# Side-chain replacements in an antibody Fv directed at a Bacillaceae glutaredoxin family protein

The starting design is an antibody Fv modelled against a glutaredoxin family protein from Bacillaceae. It sits over a target helix and the loop and strand that follow it.

Target sequence: MNIVVYSHSNCIYCNHQKQWMEENNIEFQEKDIKNDQESYMEFLKIKAPGTPFTIIKTKKTEHQIIGFNKEQLTKLLLQPNRMEQ

Starting design: VH: EVQLVESGGGLVKPGGSLKLSCAASGFIFSRFYMSWVRQSPEKRLEWVAEVNRDGDEKYYPDTLTGRFTISRDNAKNTLYLEMTSLRSEDTAMYYCASGRRHFRYWGQGTLVTVSA VL: DIVMTQSPSSLAVSVGEKVTMSCRSSQSLFYESINVERLAWFQQKPGQSPKMLIYWASKRASGVPDRFTGSGSGTDFTLTISSVQAEDLAVYYCKQSLNGYTFGGGTKLEIK

Here is the predicted structure of the unmutated complex.
């Protein structure tokens, strides 16, 4: 499973999503579209509608999540016993 | 119930070697970064090693590089610390801890004493 | 390495009193990427392993009583216990997690 988050530091929802991911022990690659030109060009190429924009790749599937959608991220990334405690 | 149980501590002479184990239960071990943290007799806490989820990336403070090796066996839910060229200043209680950046779960520790 | 300095090294108070202790870092602990301070506080009661009380300078870990408050930013951080209880007898450690991990030397809290 490979997780990429397109974000920037001035995006409040990006910060909230990244904080939520850290609290839940979810590793991801951050792509900073404000300070990294290559990340910005990727963001434009994939035609992402805004930040945060999360791409989750498994061996069989790819999921694209627009915004901090905690419900969808929980379903895709967390198991019930991992969310206990 | 999350449990981390360290073992393998003991008395060892300077220059000797020792391998510590930490048995984990009550959480999905393979999803957590794991660390070793030691506490000296003077009660100072020092991080000594970290390993990523798969065991292929290992991190150490500069002062300990080359003497300690962290490893994990995800099939056995066990974390290890191999210590070599031990010195008296390595005498400490050794804790395993779980979580990257946030040491959320801690064991009770195993005592290592390095003395002639 | 980032040096962490705690003060005072020890103090003694009566039950119900307010306690404040300080932690200073040799460089800013602000992590711009997710807009947090990489500072945590741990409590170690006699005979026990450390327990996380506060992370990101001011966020209480699960189950930590409201009397524990973390504050500060940059290089200066404070742990406050608003009304000390007998069970708060412990050594309190701060820890940075911006670059590796470094603990402060601890503040020992005694109850008169």
């Amino acid at each position: 499973m490979n997780i990429v988050v397109y974000s920037h530091s001035n995006c409040i929802y990006c910060n909230h999503q990244k904080q939520w991911m850290e609290e839940n022990n979810i590793e991801f690659q951050e792509k900073d579209i404000k300070n990294d030109q290559e990340s910005y060009m990727e963001f434009l190429k994939i035609k992402a509608p805004g930040t945060p924009f999360t791409i989750i790749k498994t061996k069989k599937t790819e999921h694209q999540i627009i915004g901090f959608n905690k419900e969808q991220l929980t379903k895709l990334l967390l198991q019930p016993n991992r969310m206990e405690q | 119930e999350v449990q981390l149980v360290e073992s393998g501590g003991g008395l060892v002479k300077p220059g000797g070697s020792l391998k510590l184990s930490c048995a984990a239960s009550g959480f999905i071990f393979s999803r957590f970064y794991m660390s070793w943290v030691r506490q000296s007799p003077e009660k100072r806490l020092e991080w000594v090693a970290e390993v990523n989820r798969d065991g292929d990336e290992k991190y150490y403070p500069d002062t300990l590089t080359g003497r300690f090796t962290i490893s994990r066996d995800n099939a056995k839910n066990t974390l290890y610390l191999e210590m070599t060229s031990l010195r008296s200043e390595d005498t400490a209680m050794y804790y395993c801890a779980s979580g990257r950046r946030h040491f959320r779960y801690w064991g009770q520790g195993t005592l290592v004493t390095v003395s002639a | 390495d980032i040096v962490m300095t705690q003060s005072p090294s020890s103090l003694a108070v009566s039950v119900g009193e307010k306690v404040t202790m300080s932690c200073r870092s040799s460089q800013s602990l602000f992590y711009e990427s997710i807009n947090v301070e990489r500072l945590a506080w741990f409590q170690q009661k006699p005979g026990q392993s450390p327990k996380m009380l506060i992370y990101w300078a001011s966020k209480r870990a699960s189950g930590v009583p409201d009397r524990f408050t973390g504050s500060g930013s940059g290089t200066d951080f404070t742990l406050t216990i608003s009304s000390v209880q007998a069970e708060d007898l412990a050594v309190y450690y701060c820890k940075q997690s911006l670059n590796g991990y470094t603990f402060g030397g601890g503040t020992k809290l005694e109850i008169k």

All structures and binding outcomes described here are computed, not measured. Numbering is sequential along each chain and follows no antibody scheme. Binder residues are marked heavy or light, and unmarked residues belong to the target.

The site is rich in glutamate. On the helix, light R38 and light K59 form salt bridges with E22 and E23 respectively, while light W56 lies against Q19, E22 and E23. The heavy chain covers the loop at N25 and E27, where heavy R100 pairs with E27. Each variant is made from the best design so far, called the parent.

## 1. Light V36→Y/R38→K

Variant light V36→Y/R38→K behaves in the model as a severely compromised binder and is dropped. In the parent, light V36 rests on Q19 and light R38 pairs with E22. The variant has no reliable pose, so crowding by the tyrosine and poorer pairing by the lysine are only possible explanations.

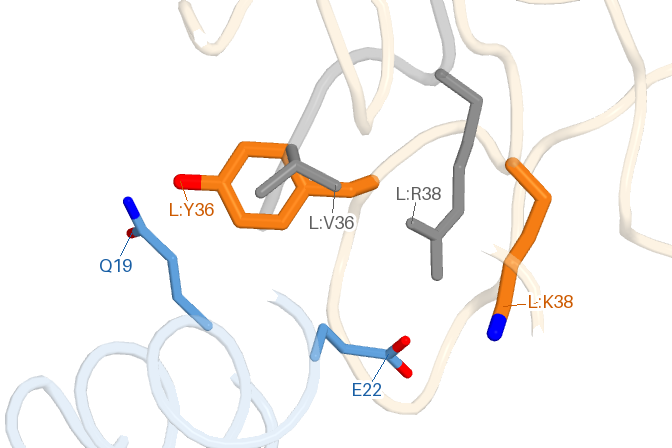
Light V36→Y/R38→K near Q19 and E22, with old side chains in gray, new ones in orange and target residues in blue. Throughout, dashed lines are the polar contacts of just the one model drawn; only those that persist from model to model count as bonds in the text.

## 2. Heavy R53→L/light N35→K

Once heavy R53→L/light N35→K is in the sequence, predicted affinity is higher, and this variant becomes the parent. Heavy L53 lies against E27 as the arginine did, so that contact needs no positive charge. Light K35 touches S9 where the asparagine touched N15, and heavy R104 gains a hydrogen bond to the E22 backbone. Neither replacement can be credited alone.

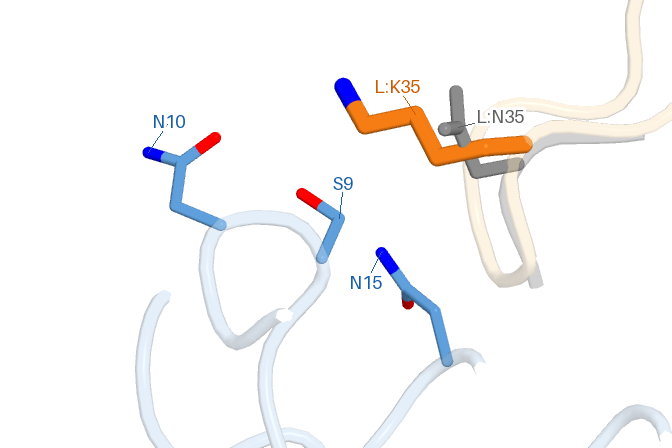
Light N35→K with S9, N10 and N15.

## 3. Heavy Y33→H/light I34→V

By the model's reckoning, the heavy Y33→H/light I34→V variant is a weaker binder than the parent, which stays. Heavy H33 still meets E27, and light V34 keeps the contacts with K18 and Q19. Heavy R104 loses its bond to the E22 backbone, but the contacts at the replaced positions do not explain the decline.

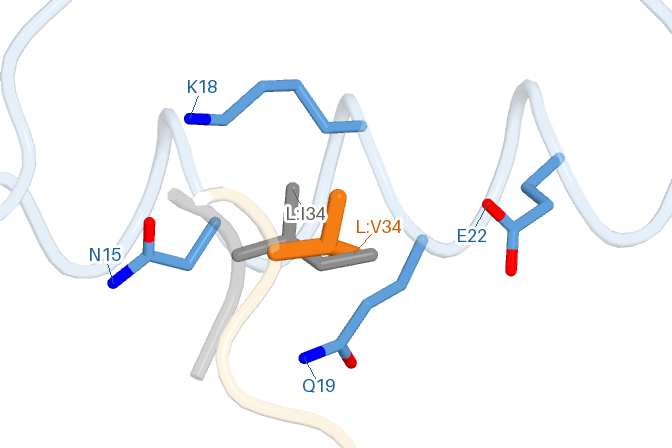
Light I34→V with N15, K18, Q19 and E22.

## 4. Light R38→Y/Y55→K

Variant light R38→Y/Y55→K is predicted to be a much poorer binder and is set aside. It removes the light R38 salt bridge to E22, along with the framework residue light Y55, which packs against E23 and hydrogen-bonds to it. No dependable pose emerges. Both variants that replace light R38 fare badly, suggesting that this arginine matters, although each carries a second change.

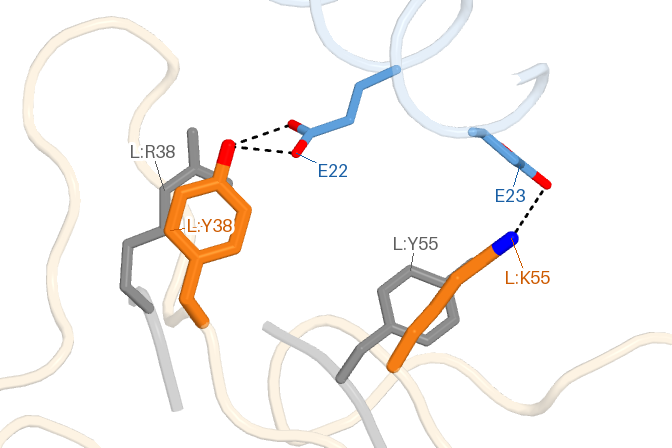
Light R38→Y/Y55→K with E22 and E23.

## 5. Light E32→D/I34→V

With light E32→D/I34→V in the sequence, expected affinity is about unchanged, and the parent is retained. Light D32 hydrogen-bonds to S9, which the longer glutamate only grazed, but light K35 loses its own S9 contact. Light V34 again preserves the isoleucine's contacts. This points to the histidine as the cost in variant 3, unless the aspartate masks a penalty from the valine here.

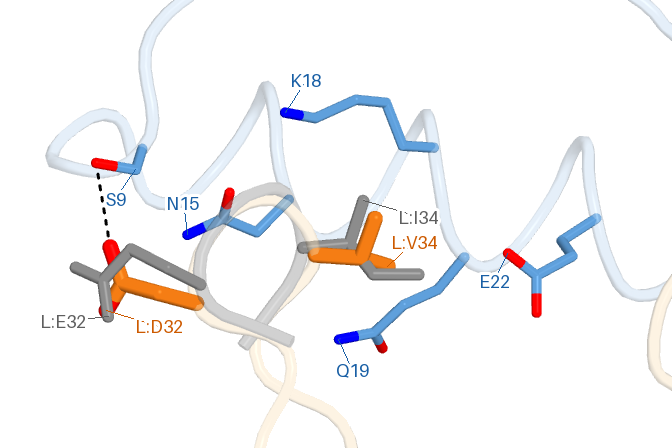
Light E32→D/I34→V with S9, K18, Q19 and nearby target residues.

## 6. Heavy R101→Y/light I34→Y

The model rates the heavy R101→Y/light I34→Y variant a stronger binder than the parent, and both replacements are carried forward. Light Y34 keeps the contacts with K18 and Q19, extends to N15, E22, F28 and E30, and hydrogen-bonds to E22. A large ring with a polar tip appears well suited to spanning the helix and the strand. Heavy Y101 packs against E22, which the arginine scarcely reached.

Nearby, light Y31 gains a hydrogen bond to E30. The gains seem to outweigh the loss of the heavy R104 bond to the E22 backbone, the light S33 backbone bond to K18 and the light K35 contact with S9.

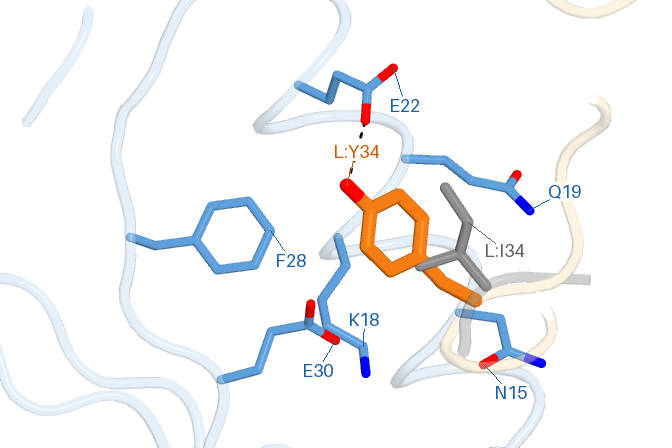
Light I34→Y with N15, K18, Q19, E22, F28 and E30.

## 7. Heavy R31→K/R104→K

Variant heavy R31→K/R104→K is computed to be roughly equivalent to the parent and is not adopted. Heavy K31 retains the hydrogen bond to N25, as is reasonable for a bond made by the binder's backbone. Heavy K104 gives up the arginine's bond to the E23 backbone and finds no steady partner, suggesting that this bond contributes little.

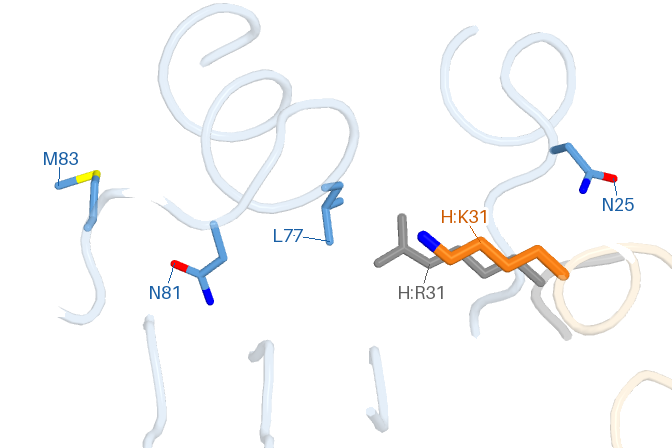
Heavy R31→K with N25, L77, N81 and M83.

## 8. Heavy S30→R/R100→Y

Once heavy S30→R/R100→Y is introduced, predicted affinity is far lower, and the parent stands. In the parent, heavy S30 has no stable target contact, and heavy R100 only brushes N25 and E27. The variant cannot be placed with confidence, and those slight contacts do not explain so large a loss. Heavy R100 does pair with E27 in the starting design, so its charge may still matter.

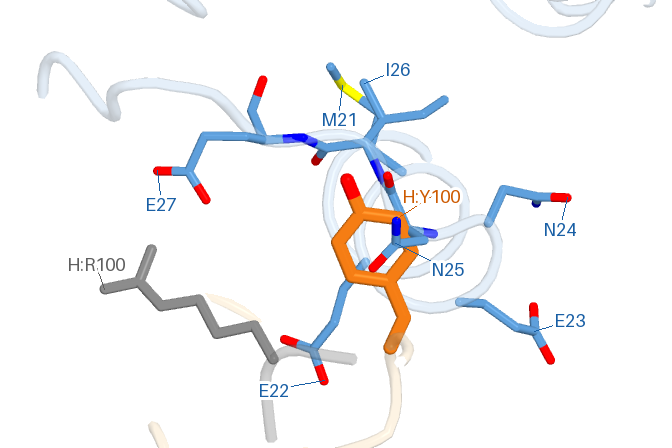
Heavy R100→Y laid onto the parent's pose, with target residues M21 through E27.

## 9. Heavy G26→L/I28→Q

By the model's reckoning, the heavy G26→L/I28→Q variant is about as good a binder as the parent, which is kept. Neither original residue holds a steady contact in the parent. Heavy L26 makes none either, while heavy Q28 reaches N81 with no evident benefit. Both positions appear peripheral.

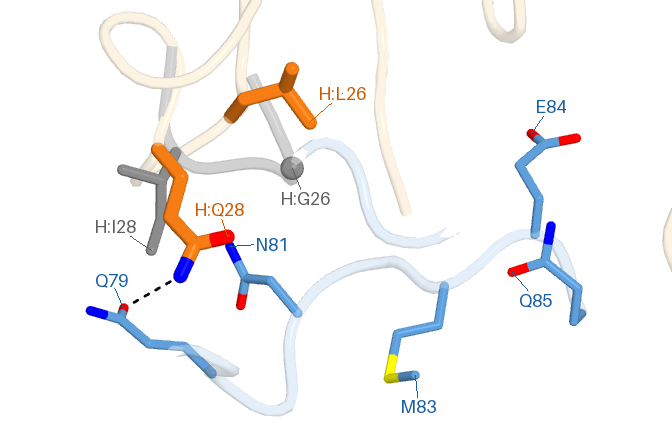
Heavy G26→L/I28→Q with Q79, N81, M83, E84 and Q85.

## 10. Heavy F32→Y/light S33→G

Variant heavy F32→Y/light S33→G behaves in the model as a greatly weakened binder and is discarded. Heavy Y32 rests on N25 as the phenylalanine did. Light S33 hydrogen-bonds to K18 and E30, whereas glycine offers only a backbone bond to K18. Losing the serine hydroxyl and loosening the loop could account for the decline, though a cost from the tyrosine is not excluded.

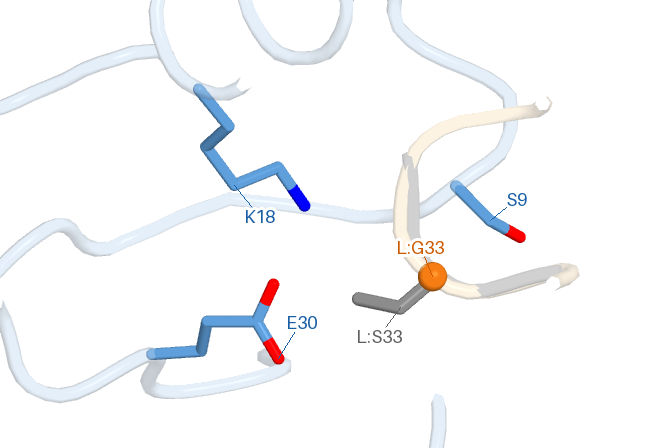
Light S33→G with S9, K18 and E30.

## 11. Heavy F32→T/N52→D

With heavy F32→T/N52→D in place, computed affinity is higher, and the variant becomes the parent. Heavy T32 exchanges ring packing on N25 for a hydrogen bond, plausibly a better match for a polar amide. Heavy position 52 has no steady target contact before or after. The threonine is therefore the likelier contributor, although an indirect effect of the aspartate is possible.

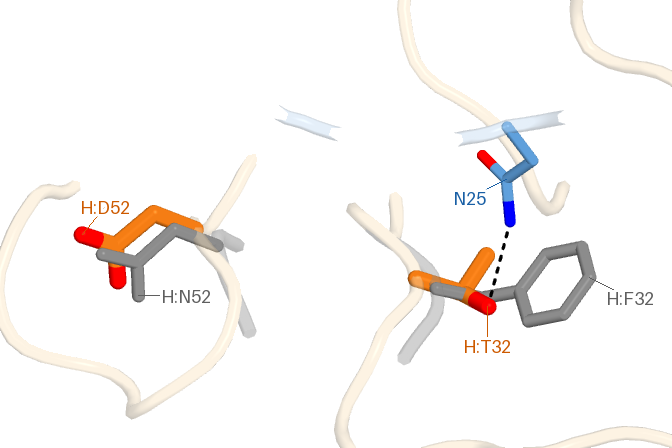
Heavy F32→T/N52→D with N25.

## 12. Heavy R31→L/light Y34→I

The model rates the heavy R31→L/light Y34→I variant a far weaker binder than the parent, and it is dropped. Heavy L31 removes a positive charge close to R82 and packs against M83, which would ordinarily be favorable. Light I34, however, retreats to K18 and Q19, giving up the tyrosine's broad coverage and its bond to E22.

The bonds from heavy T32 to N25 and from light Y31 to E30 also disappear, while the light S33 backbone bond to K18 and the light K35 contact with S9 return. Together with variant 6, this suggests a major role for light Y34, though neither variant isolates it.

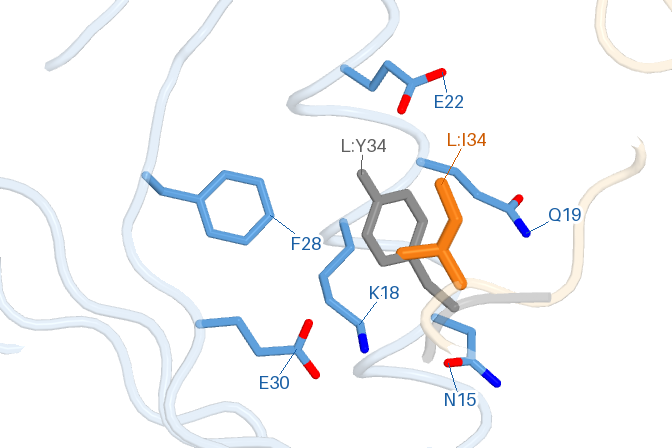
Light Y34→I with N15, K18, Q19, E22, F28 and E30.

## 13. Heavy T32→N/light Y31→K

Variant heavy T32→N/light Y31→K is predicted to be a badly compromised binder and is not kept. The local contacts look reasonable: heavy N32 keeps a hydrogen bond to N25 and adds packing, and light K31 turns the hydrogen bond with E30 into a salt bridge.

Elsewhere, heavy R100 loses the salt bridge it makes with E27 in this parent, and light S33 switches to bonding K18 through its backbone. New hydrogen bonds join heavy Y33 to E27 and the heavy R31 backbone to N25. The lost salt bridge may contribute, but these mixed changes leave the size of the drop unexplained.

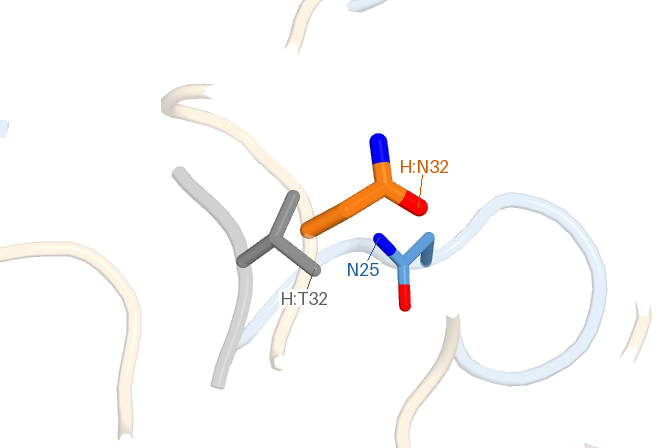
Heavy T32→N with N25.

## 14. Heavy R31→G/Y33→Q

Once heavy R31→G/Y33→Q is in the sequence, expected affinity is much lower, and the parent remains. The glycine removes the like charge near R82, and the glutamine replaces a ring that lies against E27. With no trustworthy pose for the variant, a more flexible CDR-H1 and lost packing are only tentative causes.

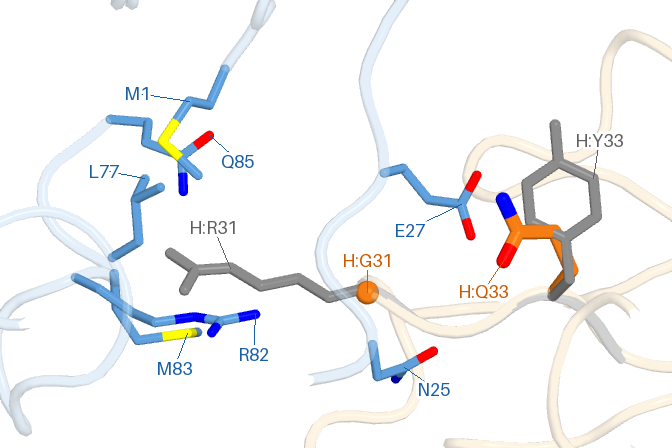
Heavy R31→G/Y33→Q laid onto the parent's pose, with target residues including N25, E27, R82 and M83.

## 15. Heavy Y33→R/light E32→D/light G100→L

By the model's reckoning, the heavy Y33→R/light E32→D/light G100→L variant is a stronger binder than the parent and replaces it. Heavy R33 keeps the packing against E27 and adds a salt bridge, offering a firm positive charge that the histidine and glutamine tried here lack. Light D32 turns a glancing contact with S9 into a hydrogen bond, and light K35 regains its S9 contact. Light position 100 makes no steady contact in either form. Because the aspartate brings no net gain in variant 5, the arginine is the most plausible contributor, though it is not tested alone.

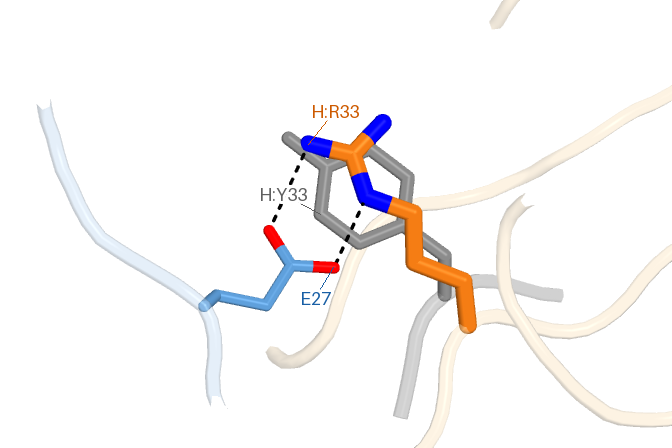
Heavy Y33→R with E27.

## Final design and target preferences

Variant 15 is the best design overall, with a confidently modelled interface and far better predicted binding than the start. It carries heavy F32→T/Y33→R/N52→D/R53→L/R101→Y and light E32→D/I34→Y/N35→K/G100→L.

Final design: VH: EVQLVESGGGLVKPGGSLKLSCAASGFIFSRTRMSWVRQSPEKRLEWVAEVDLDGDEKYYPDTLTGRFTISRDNAKNTLYLEMTSLRSEDTAMYYCASGRYHFRYWGQGTLVTVSA VL: DIVMTQSPSSLAVSVGEKVTMSCRSSQSLFYDSYKVERLAWFQQKPGQSPKMLIYWASKRASGVPDRFTGSGSGTDFTLTISSVQAEDLAVYYCKQSLNLYTFGGGTKLEIK

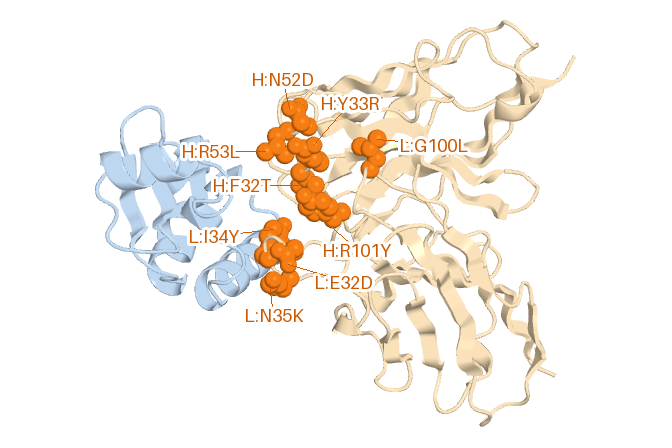
The final complex, with the target in pale blue, the binder in pale orange and side chains that differ from the start as orange spheres.

The predictions favor positive side chains placed directly against the target's glutamates: light R38 at E22, light K59 at E23, and heavy R33 and heavy R100 at E27. Along the helix they favor aromatic residues, notably light Y34, which reaches across to F28 and E30, supported by light Y55, light W56, heavy Y101 and heavy H102. Hydroxyl-bearing residues suit the remaining polar contacts, with heavy T32 at N25 and light Y31 and light S33 at E30.

Because the replacements come in combinations, each preference is an inference. With that limit, the predictions argue against replacing light R38 or heavy R100, shrinking light Y34, putting glycine at light 33 or heavy 31, or using histidine or glutamine at heavy 33. They also give no support to adding positive charge indiscriminately, since the variant with lysine at light 31 forms a new salt bridge and is still predicted to bind far more weakly.